Mutating a minibinder against ferric uptake regulation protein

The target is ferric uptake regulation protein: MTSDVQANSKRVSNHLRVLRILRQSNGPLTAYQILNLLRKHGISGPTTVYRALDRLIESGQVHRIESLNAYVICSNPGHRSAAGFVICDRCGGVSEFFDAEVEARLRQLAEDLGFGIRAGNIEVRGKCGDCLALPRKAGAQL

The starting minibinder is: SEEIRRLVAQLNPENMRKYRKFLNDFSQYLASLSLSGEERRQKVRDHLADQMTWLKETLREQAAQ

Here is the predicted structure of the unmutated complex.
Amino acid sequence: MTSDVQANSKRVSNHLRVLRILRQSNGPLTAYQILNLLRKHGISGPTTVYRALDRLIESGQVHRIESLNAYVICSNPGHRSAAGFVICDRCGGVSEFFDAEVEARLRQLAEDLGFGIRAGNIEVRGKCGDCLALPRKAGAQL
Amino acid sequence: SEEIRRLVAQLNPENMRKYRKFLNDFSQYLASLSLSGEERRQKVRDHLADQMTWLKETLREQAAQ
Repeated sequence: MTSDVQANSKRVSNHLRVLRILRQSNGPLTAYQILNLLRKHGISGPTTVYRALDRLIESGQVHRIESLNAYVICSNPGHRSAAGFVICDRCGGVSEFFDAEVEARLRQLAEDLGFGIRAGNIEVRGKCGDCLALPRKAGAQL
Repeated sequence: SEEIRRLVAQLNPENMRKYRKFLNDFSQYLASLSLSGEERRQKVRDHLADQMTWLKETLREQAAQ
């Protein structure tokens, strides 16, 4: 058997292991948290983790949360539009949203400014409903 | 180490940005832990090995472009 065959099989298994780790997580994980979990299964290098994450992001199965330097499972993997995220400061929970009107408004604003959008996601920090002590009156006005 | 510095000097701008993210990821990870001094030193030594691996593989890919 050649080392190339073993390396290819290991790479396929590694992206599936990363996906499983993220699915079992109750919140976002950093690349080093993922690396340490993989090392318990004999998986060795940081490039393995970053390659696996790049593959999962490219296929739409995983998102990077830039403000946290962390990764989450995509809740709607068939969706290719810019993702929005609400991030709970108390429990660390992340919820993904998509809103075509928000996306269209951002596109219009960029056009008005003469700005070319290369990439972007929306990240909003706050508290989830479970972590709120009381209902917000401002939220009821929506 | 001297070898890490020599490898870093060969990174193109795109890979330099990825390298800085890689270093920052470790720094944030280390700060999130409550470690003894020896445990912290061991994590730093392991990370130096991780950097060497990352740099060699990244430069191999860079040269193949």

All structures and effects described here are predictions from a structural model, unverified by measurement.

How would you describe the impact of the binder mutations p.Tyr29Asn and p.Asp50Thr on binding?

Prediction: Negative, most likely, so the starting design remains the current lead. Binder Tyr29 rests against target Tyr32 and hydrogen-bonds to target Asn36, while binder Asp50 hydrogen-bonds to that same tyrosine and forms a salt bridge with target Arg39. The variant cannot be placed reliably, perhaps because it loses both an aromatic surface and a negative charge.

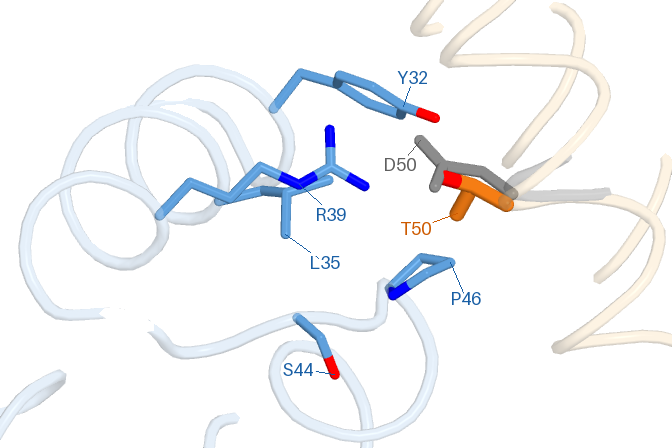
The p.Asp50Thr mutation overlaid on the earlier pose, with the old side chain gray, the new one orange and target residues, including Tyr32, Arg39 and Pro46, blue. Here and below, any dashes link polar atoms that lie close in one sampled model; a bond that most other predictions lack is treated as absent in the text.

Do p.Asp25Met and p.His47Leu make the binder–target association less stable?

Prediction: Yes, association becomes less stable. Binder Asp25 and His47 hydrogen-bond to target Tyr50 and Tyr32, respectively. Hydrophobic replacements are poorly suited to those bonds, which may explain why no dependable binding arrangement emerges.

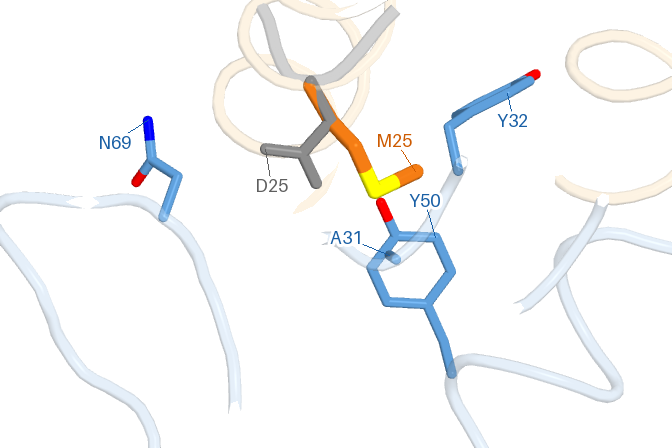
The p.Asp25Met mutation overlaid on the earlier pose, near target Tyr32 and Tyr50.

Are p.Asp25Ser and p.Trp54Gln expected to enhance or reduce affinity?

Prediction: They are expected to reduce it. Serine may be too short to keep binder Asp25's bond to target Tyr50, and glutamine lacks the broad ring that binder Trp54 lays against target Thr47. Where this variant sits is uncertain.

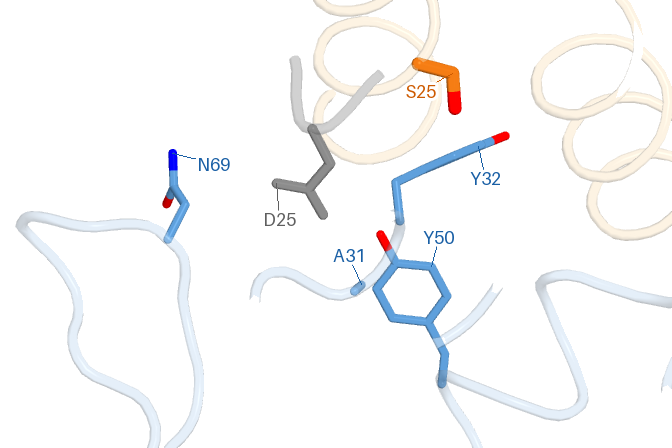
The p.Asp25Ser mutation overlaid on the earlier pose, near target Tyr32 and Tyr50.

What impact do p.Tyr29Ser and p.Asp50Trp have on binding?

Prediction: Negative, most likely. As in the first step, the binder gives up a ring against target Tyr32 and the charge paired with target Arg39, leaving no reliable pose. Neither a small nor a bulky replacement for binder Asp50 has worked, though both come with the loss of binder Tyr29.

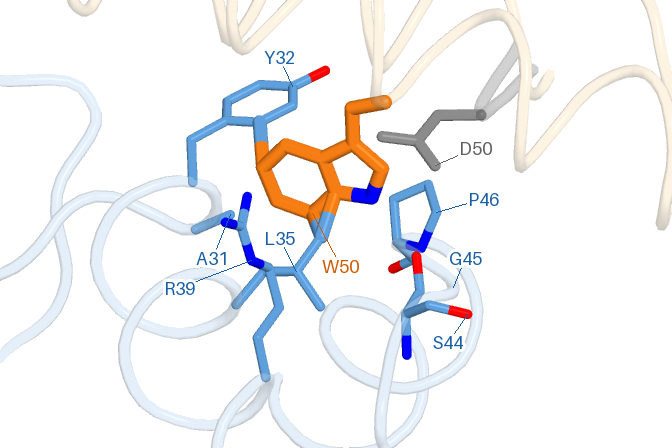
The p.Asp50Trp mutation with target Tyr32, Arg39 and Pro46.

Do p.Gln28Tyr and p.Trp54Asn destabilize the association?

Prediction: Yes, it becomes less stable. Binder Gln28 hydrogen-bonds to target Asn69, and binder Trp54 covers target Thr47. A bulkier residue at the first site and a smaller one at the second could disturb either contact, but the new arrangement is too uncertain to tell.

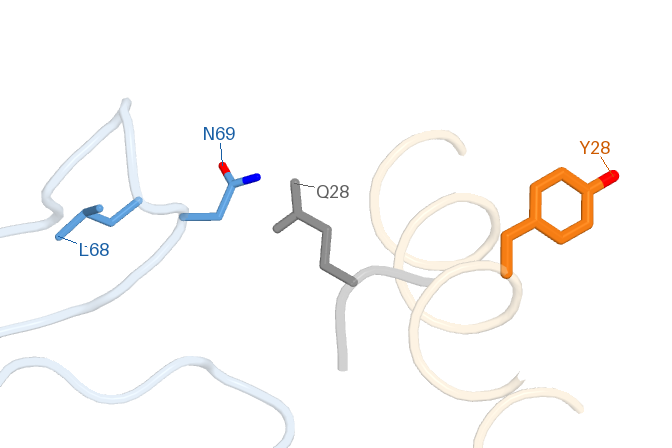
The p.Gln28Tyr mutation overlaid on the earlier pose, near target Leu68 and Asn69.

Should p.Tyr19Phe and p.His47Phe enhance or reduce affinity?

Prediction: Neither is expected, so the current lead stays. Binder position 19 has no lasting target contact either way. Binder Phe47 cannot make histidine's hydrogen bond to target Tyr32 and leans on target Pro46 instead. The binder shifts and loses some packing at its Lys21 and Phe22, so gains and losses may cancel.

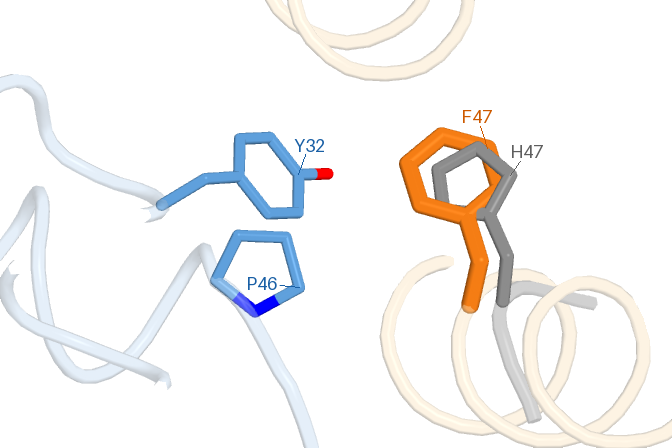
The p.His47Phe mutation with target Tyr32 and Pro46, the old binder overlaid on the new pose.

How would you describe the effect of p.Lys21Arg and p.Ser27Ala on binding?

Prediction: Positive, most likely, and both enter the current lead. The contacts do not explain the gain: binder Arg21 stays against the like-charged target Arg64 and loses lysine's salt bridge to target Glu66. Binder position 27 makes no steady contact, though alanine may stabilize the second helix.

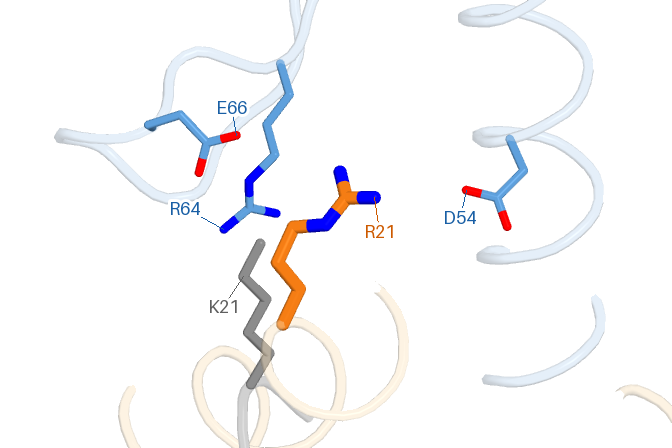
The p.Lys21Arg mutation with target Asp54, Arg64 and Glu66.

Do p.Phe22Tyr, p.Gln28Met and p.His47Phe make the association less stable?

Prediction: Yes, stability falls. Binder Tyr22 keeps touching target Tyr50 and trades contact with target Pro46 for packing and a hydrogen bond with target Tyr32. Binder Met28 touches target Asn69 without glutamine's hydrogen bond, and binder position 47 only grazes target Tyr32 before and after. The losses may outweigh the new bond, but no mutation is isolated.

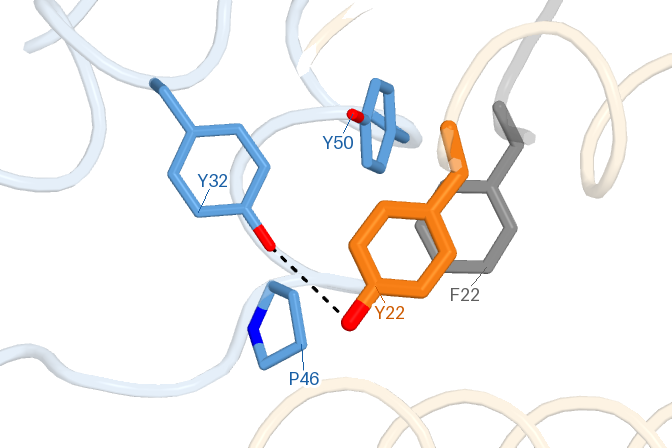
The p.Phe22Tyr mutation with target Tyr32, Pro46 and Tyr50.

Are p.Leu23Pro and p.Gln28Glu expected to be affinity-enhancing or affinity-reducing?

Prediction: Enhancing, and both are carried forward. Local contacts offer little explanation: binder position 23 has no steady partner, proline usually strains helices, and binder Glu28 now only brushes target Asn69. The benefit may arise elsewhere, as binder Asp50 gains contact with target Gly45 and a bond to the backbone of target Thr47. Binder Phe22 also moves from target Pro46 to Thr47, while binder Lys18 loses its salt bridge to target Asp54.

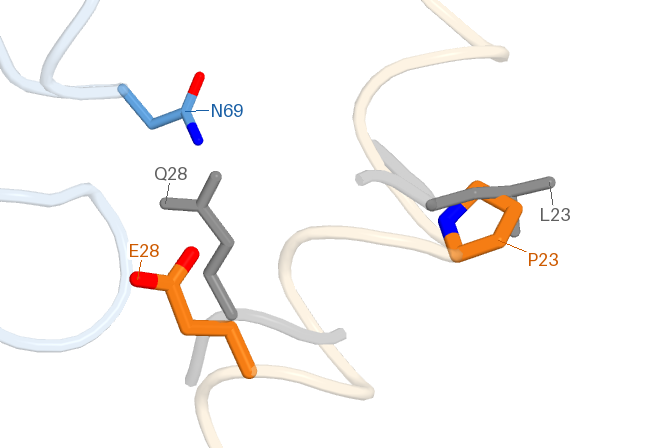
The p.Gln28Glu and p.Leu23Pro mutations with target Asn69.

What is the impact of p.Arg21Leu, p.Glu28His and p.Glu57Trp on binding?

Prediction: Strongly negative, most likely. In the current lead, binder Arg21 forms a salt bridge with target Asp54, and binder Glu57 with target Arg51, while binder Glu28 hardly reaches target Asn69. Removing those charge pairs may be why the variant finds no convincing placement.

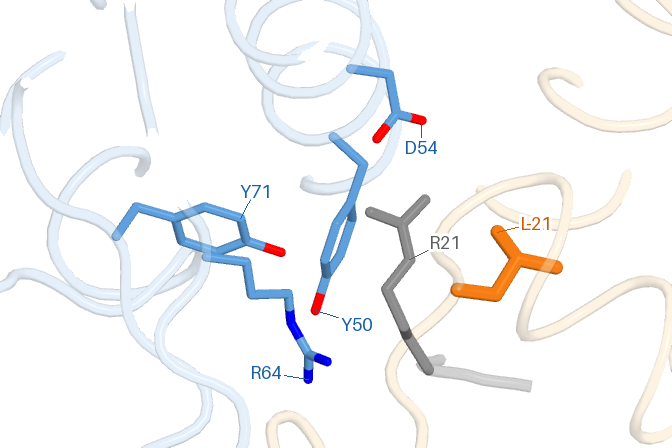
The p.Arg21Leu mutation overlaid on the earlier pose, near target Tyr50, Asp54 and Arg64.

Do p.Val8Ala and p.Phe22Arg make the association less stable?

Prediction: Yes, much less stable. Binder Val8 makes no lasting target contact, whereas binder Phe22 nestles against target Thr47 and Tyr50. A flexible, charged side chain may replace that ring poorly in this sequence, though there is no trustworthy pose to check.

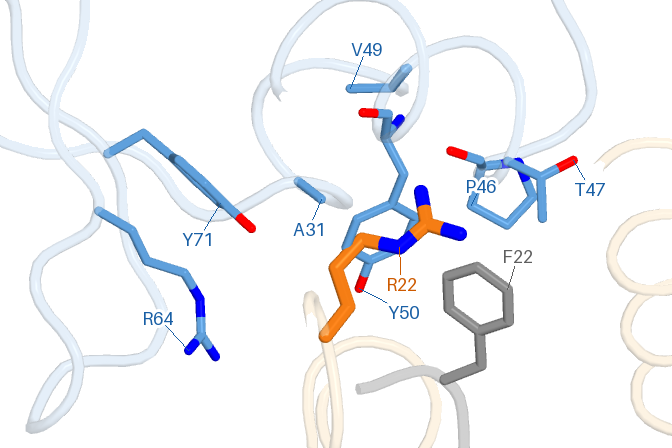
The p.Phe22Arg mutation overlaid on the earlier pose, near target Pro46, Thr47 and Tyr50.

Should p.Arg17Pro, p.Asp25Phe and p.Tyr29Ile raise or lower affinity?

Prediction: They are expected to lower it sharply. Binder Arg17 lies against the like-charged target Arg118, but any relief from removing it comes with another proline in the second helix. The binder also loses the carboxylate bonded to target Tyr50 and a ring against target Tyr32, and its placement becomes uncertain.

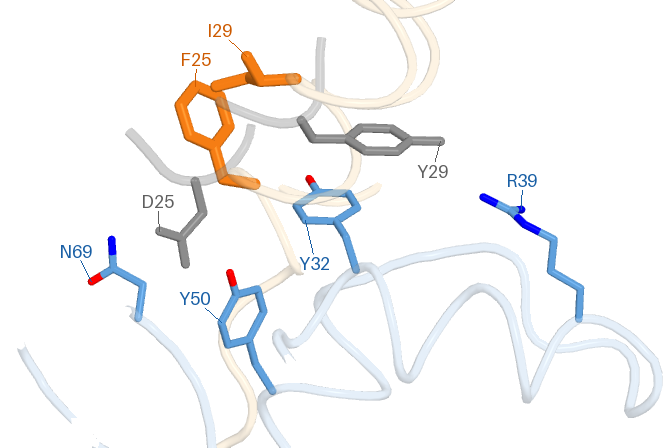
The p.Asp25Phe and p.Tyr29Ile mutations overlaid on the earlier pose, near target Tyr32 and Tyr50.

How would you describe the impact of p.Phe22Arg and p.His47Phe?

Prediction: Strongly negative for binding, most likely. No clear pose emerges. Binder His47 only skims target Tyr32, so suspicion falls on replacing binder Phe22 beside target Thr47 and Tyr50, at least in this background.

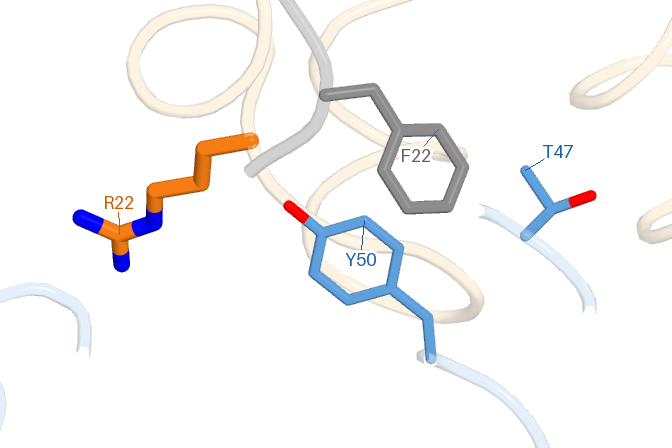
The p.Phe22Arg mutation overlaid on the earlier pose, near target Thr47 and Tyr50.

Do p.Val8Ala, p.Phe22Arg and p.Pro23Leu make the association less stable?

Prediction: No, it becomes more stable, and this variant becomes the current lead. Binder Arg22 keeps the packing against target Tyr50 and hydrogen-bonds to target Thr47. Salt bridges return from binder Lys18 to target Asp54 and from binder position 21 to target Glu66.

Only the restored binder Leu23 separates this variant from the much poorer p.Val8Ala and p.Phe22Arg pair, yet it has no steady target contact. Perhaps binder Arg22 needs a regular helix, whereas Phe22 tolerates a neighbouring proline.

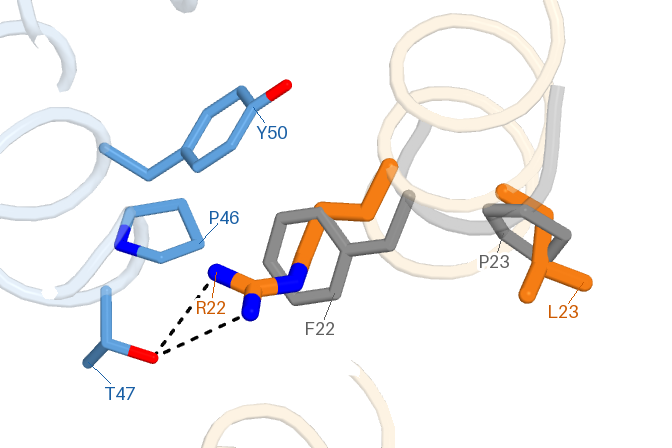
The p.Phe22Arg and p.Pro23Leu mutations with target Pro46, Thr47 and Tyr50.

Are p.Arg22Leu and p.Thr58Arg expected to enhance or reduce affinity?

Prediction: They are expected to reduce it greatly. Binder Leu22 still touches target Tyr50 but cannot hydrogen-bond to target Thr47. At binder position 58, a hydrogen bond to target Arg51 gives way to a nearby positive charge, which probably repels it. Binder Asp50 also loses some of its hold on target Gly45 and Thr47.

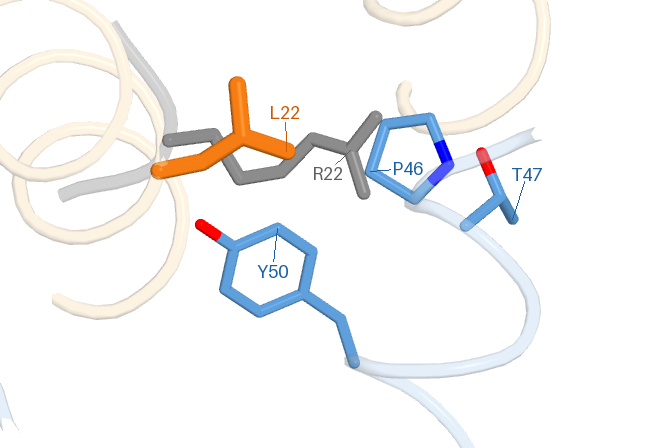
The p.Arg22Leu mutation with target Pro46, Thr47 and Tyr50.

What effect do p.Arg17Asp, p.Arg21Asn and p.Asp25Tyr have on binding?

Prediction: Very negative, most likely. An acid at binder position 17 might suit target Arg118, but the variant cannot be positioned with confidence. Losing binder Arg21's salt bridge to target Glu66, and putting a bulky ring where binder Asp25 fits against target Tyr32 and Tyr50, may outweigh any benefit.

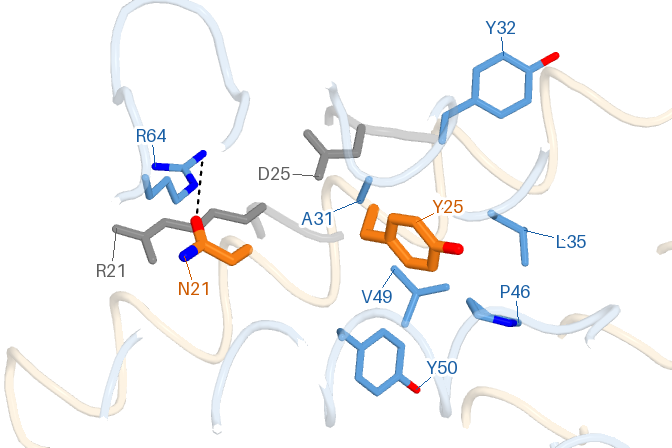
The p.Asp25Tyr and p.Arg21Asn mutations overlaid on the earlier pose, near target Tyr32, Tyr50 and Arg64.

Do p.Arg40Phe and p.Glu57Asp destabilize the association?

Prediction: Yes, it becomes far less stable. Binder position 40 has no steady target contact in either form. Binder Glu57 pairs with target Arg51, whereas binder Asp57 touches and hydrogen-bonds to target Tyr32 in a different pose. The shorter acid may lack the necessary reach, though its companion mutation could also contribute.

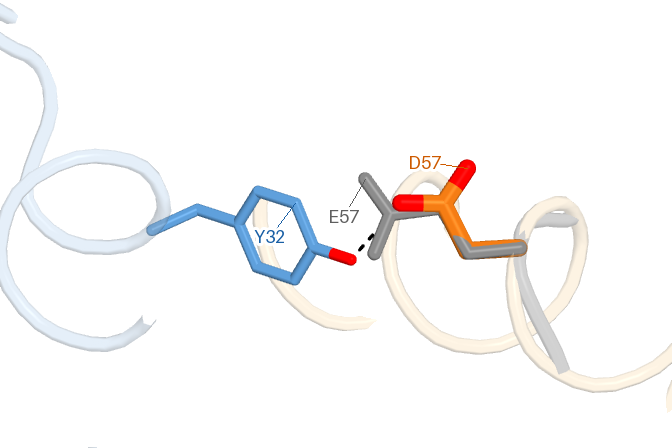
The p.Glu57Asp mutation with target Tyr32, the old binder overlaid on the new pose.

The best design overall carries p.Val8Ala, p.Lys21Arg, p.Phe22Arg, p.Ser27Ala and p.Gln28Glu. It is predicted to bind far better than the start, with a confidently modelled interface.

Its sequence is: SEEIRRLAAQLNPENMRKYRRRLNDFAEYLASLSLSGEERRQKVRDHLADQMTWLKETLREQAAQ

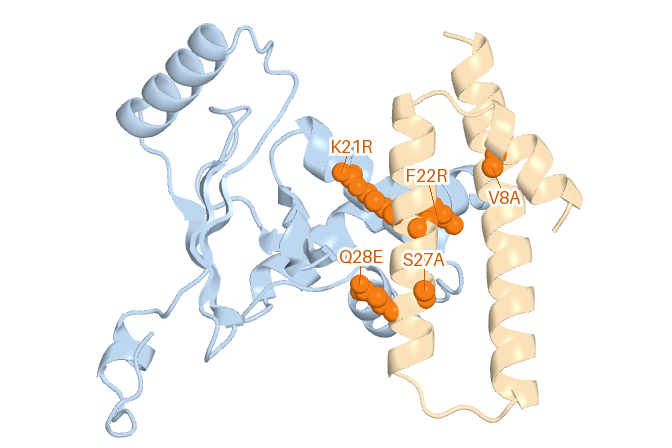
The final complex, with the target pale blue, the binder pale orange and side chains that differ from the start as orange spheres.

The predictions favor a binder whose second and third helices cover target Tyr32, Thr47 and Tyr50, with complementary charges alongside. On the second helix, that means aromatic Phe26 and Tyr29 against target Tyr32, a compact hydrogen-bond acceptor, Asp25, for target Tyr50, and a polar Glu28 for target Asn69. Positive binder Lys18 and Arg21 meet target Asp54 and Glu66, and binder Arg22 suits target Thr47 and Tyr50 when leucine follows it.

On the third helix, they favor Asp50 against target Gly45 through Thr47, a broad Trp54 over target Thr47, and acidic or polar Glu57, Thr58 and Glu61 around target Arg51. Because mutations come in groups, most of these individual preferences are inferences. With that caution, the predictions argue against replacing binder Asp25, stripping the rings from binder positions 29 and 54, shortening binder Glu57, placing positive charge beside target Arg51, or following binder Arg22 with proline.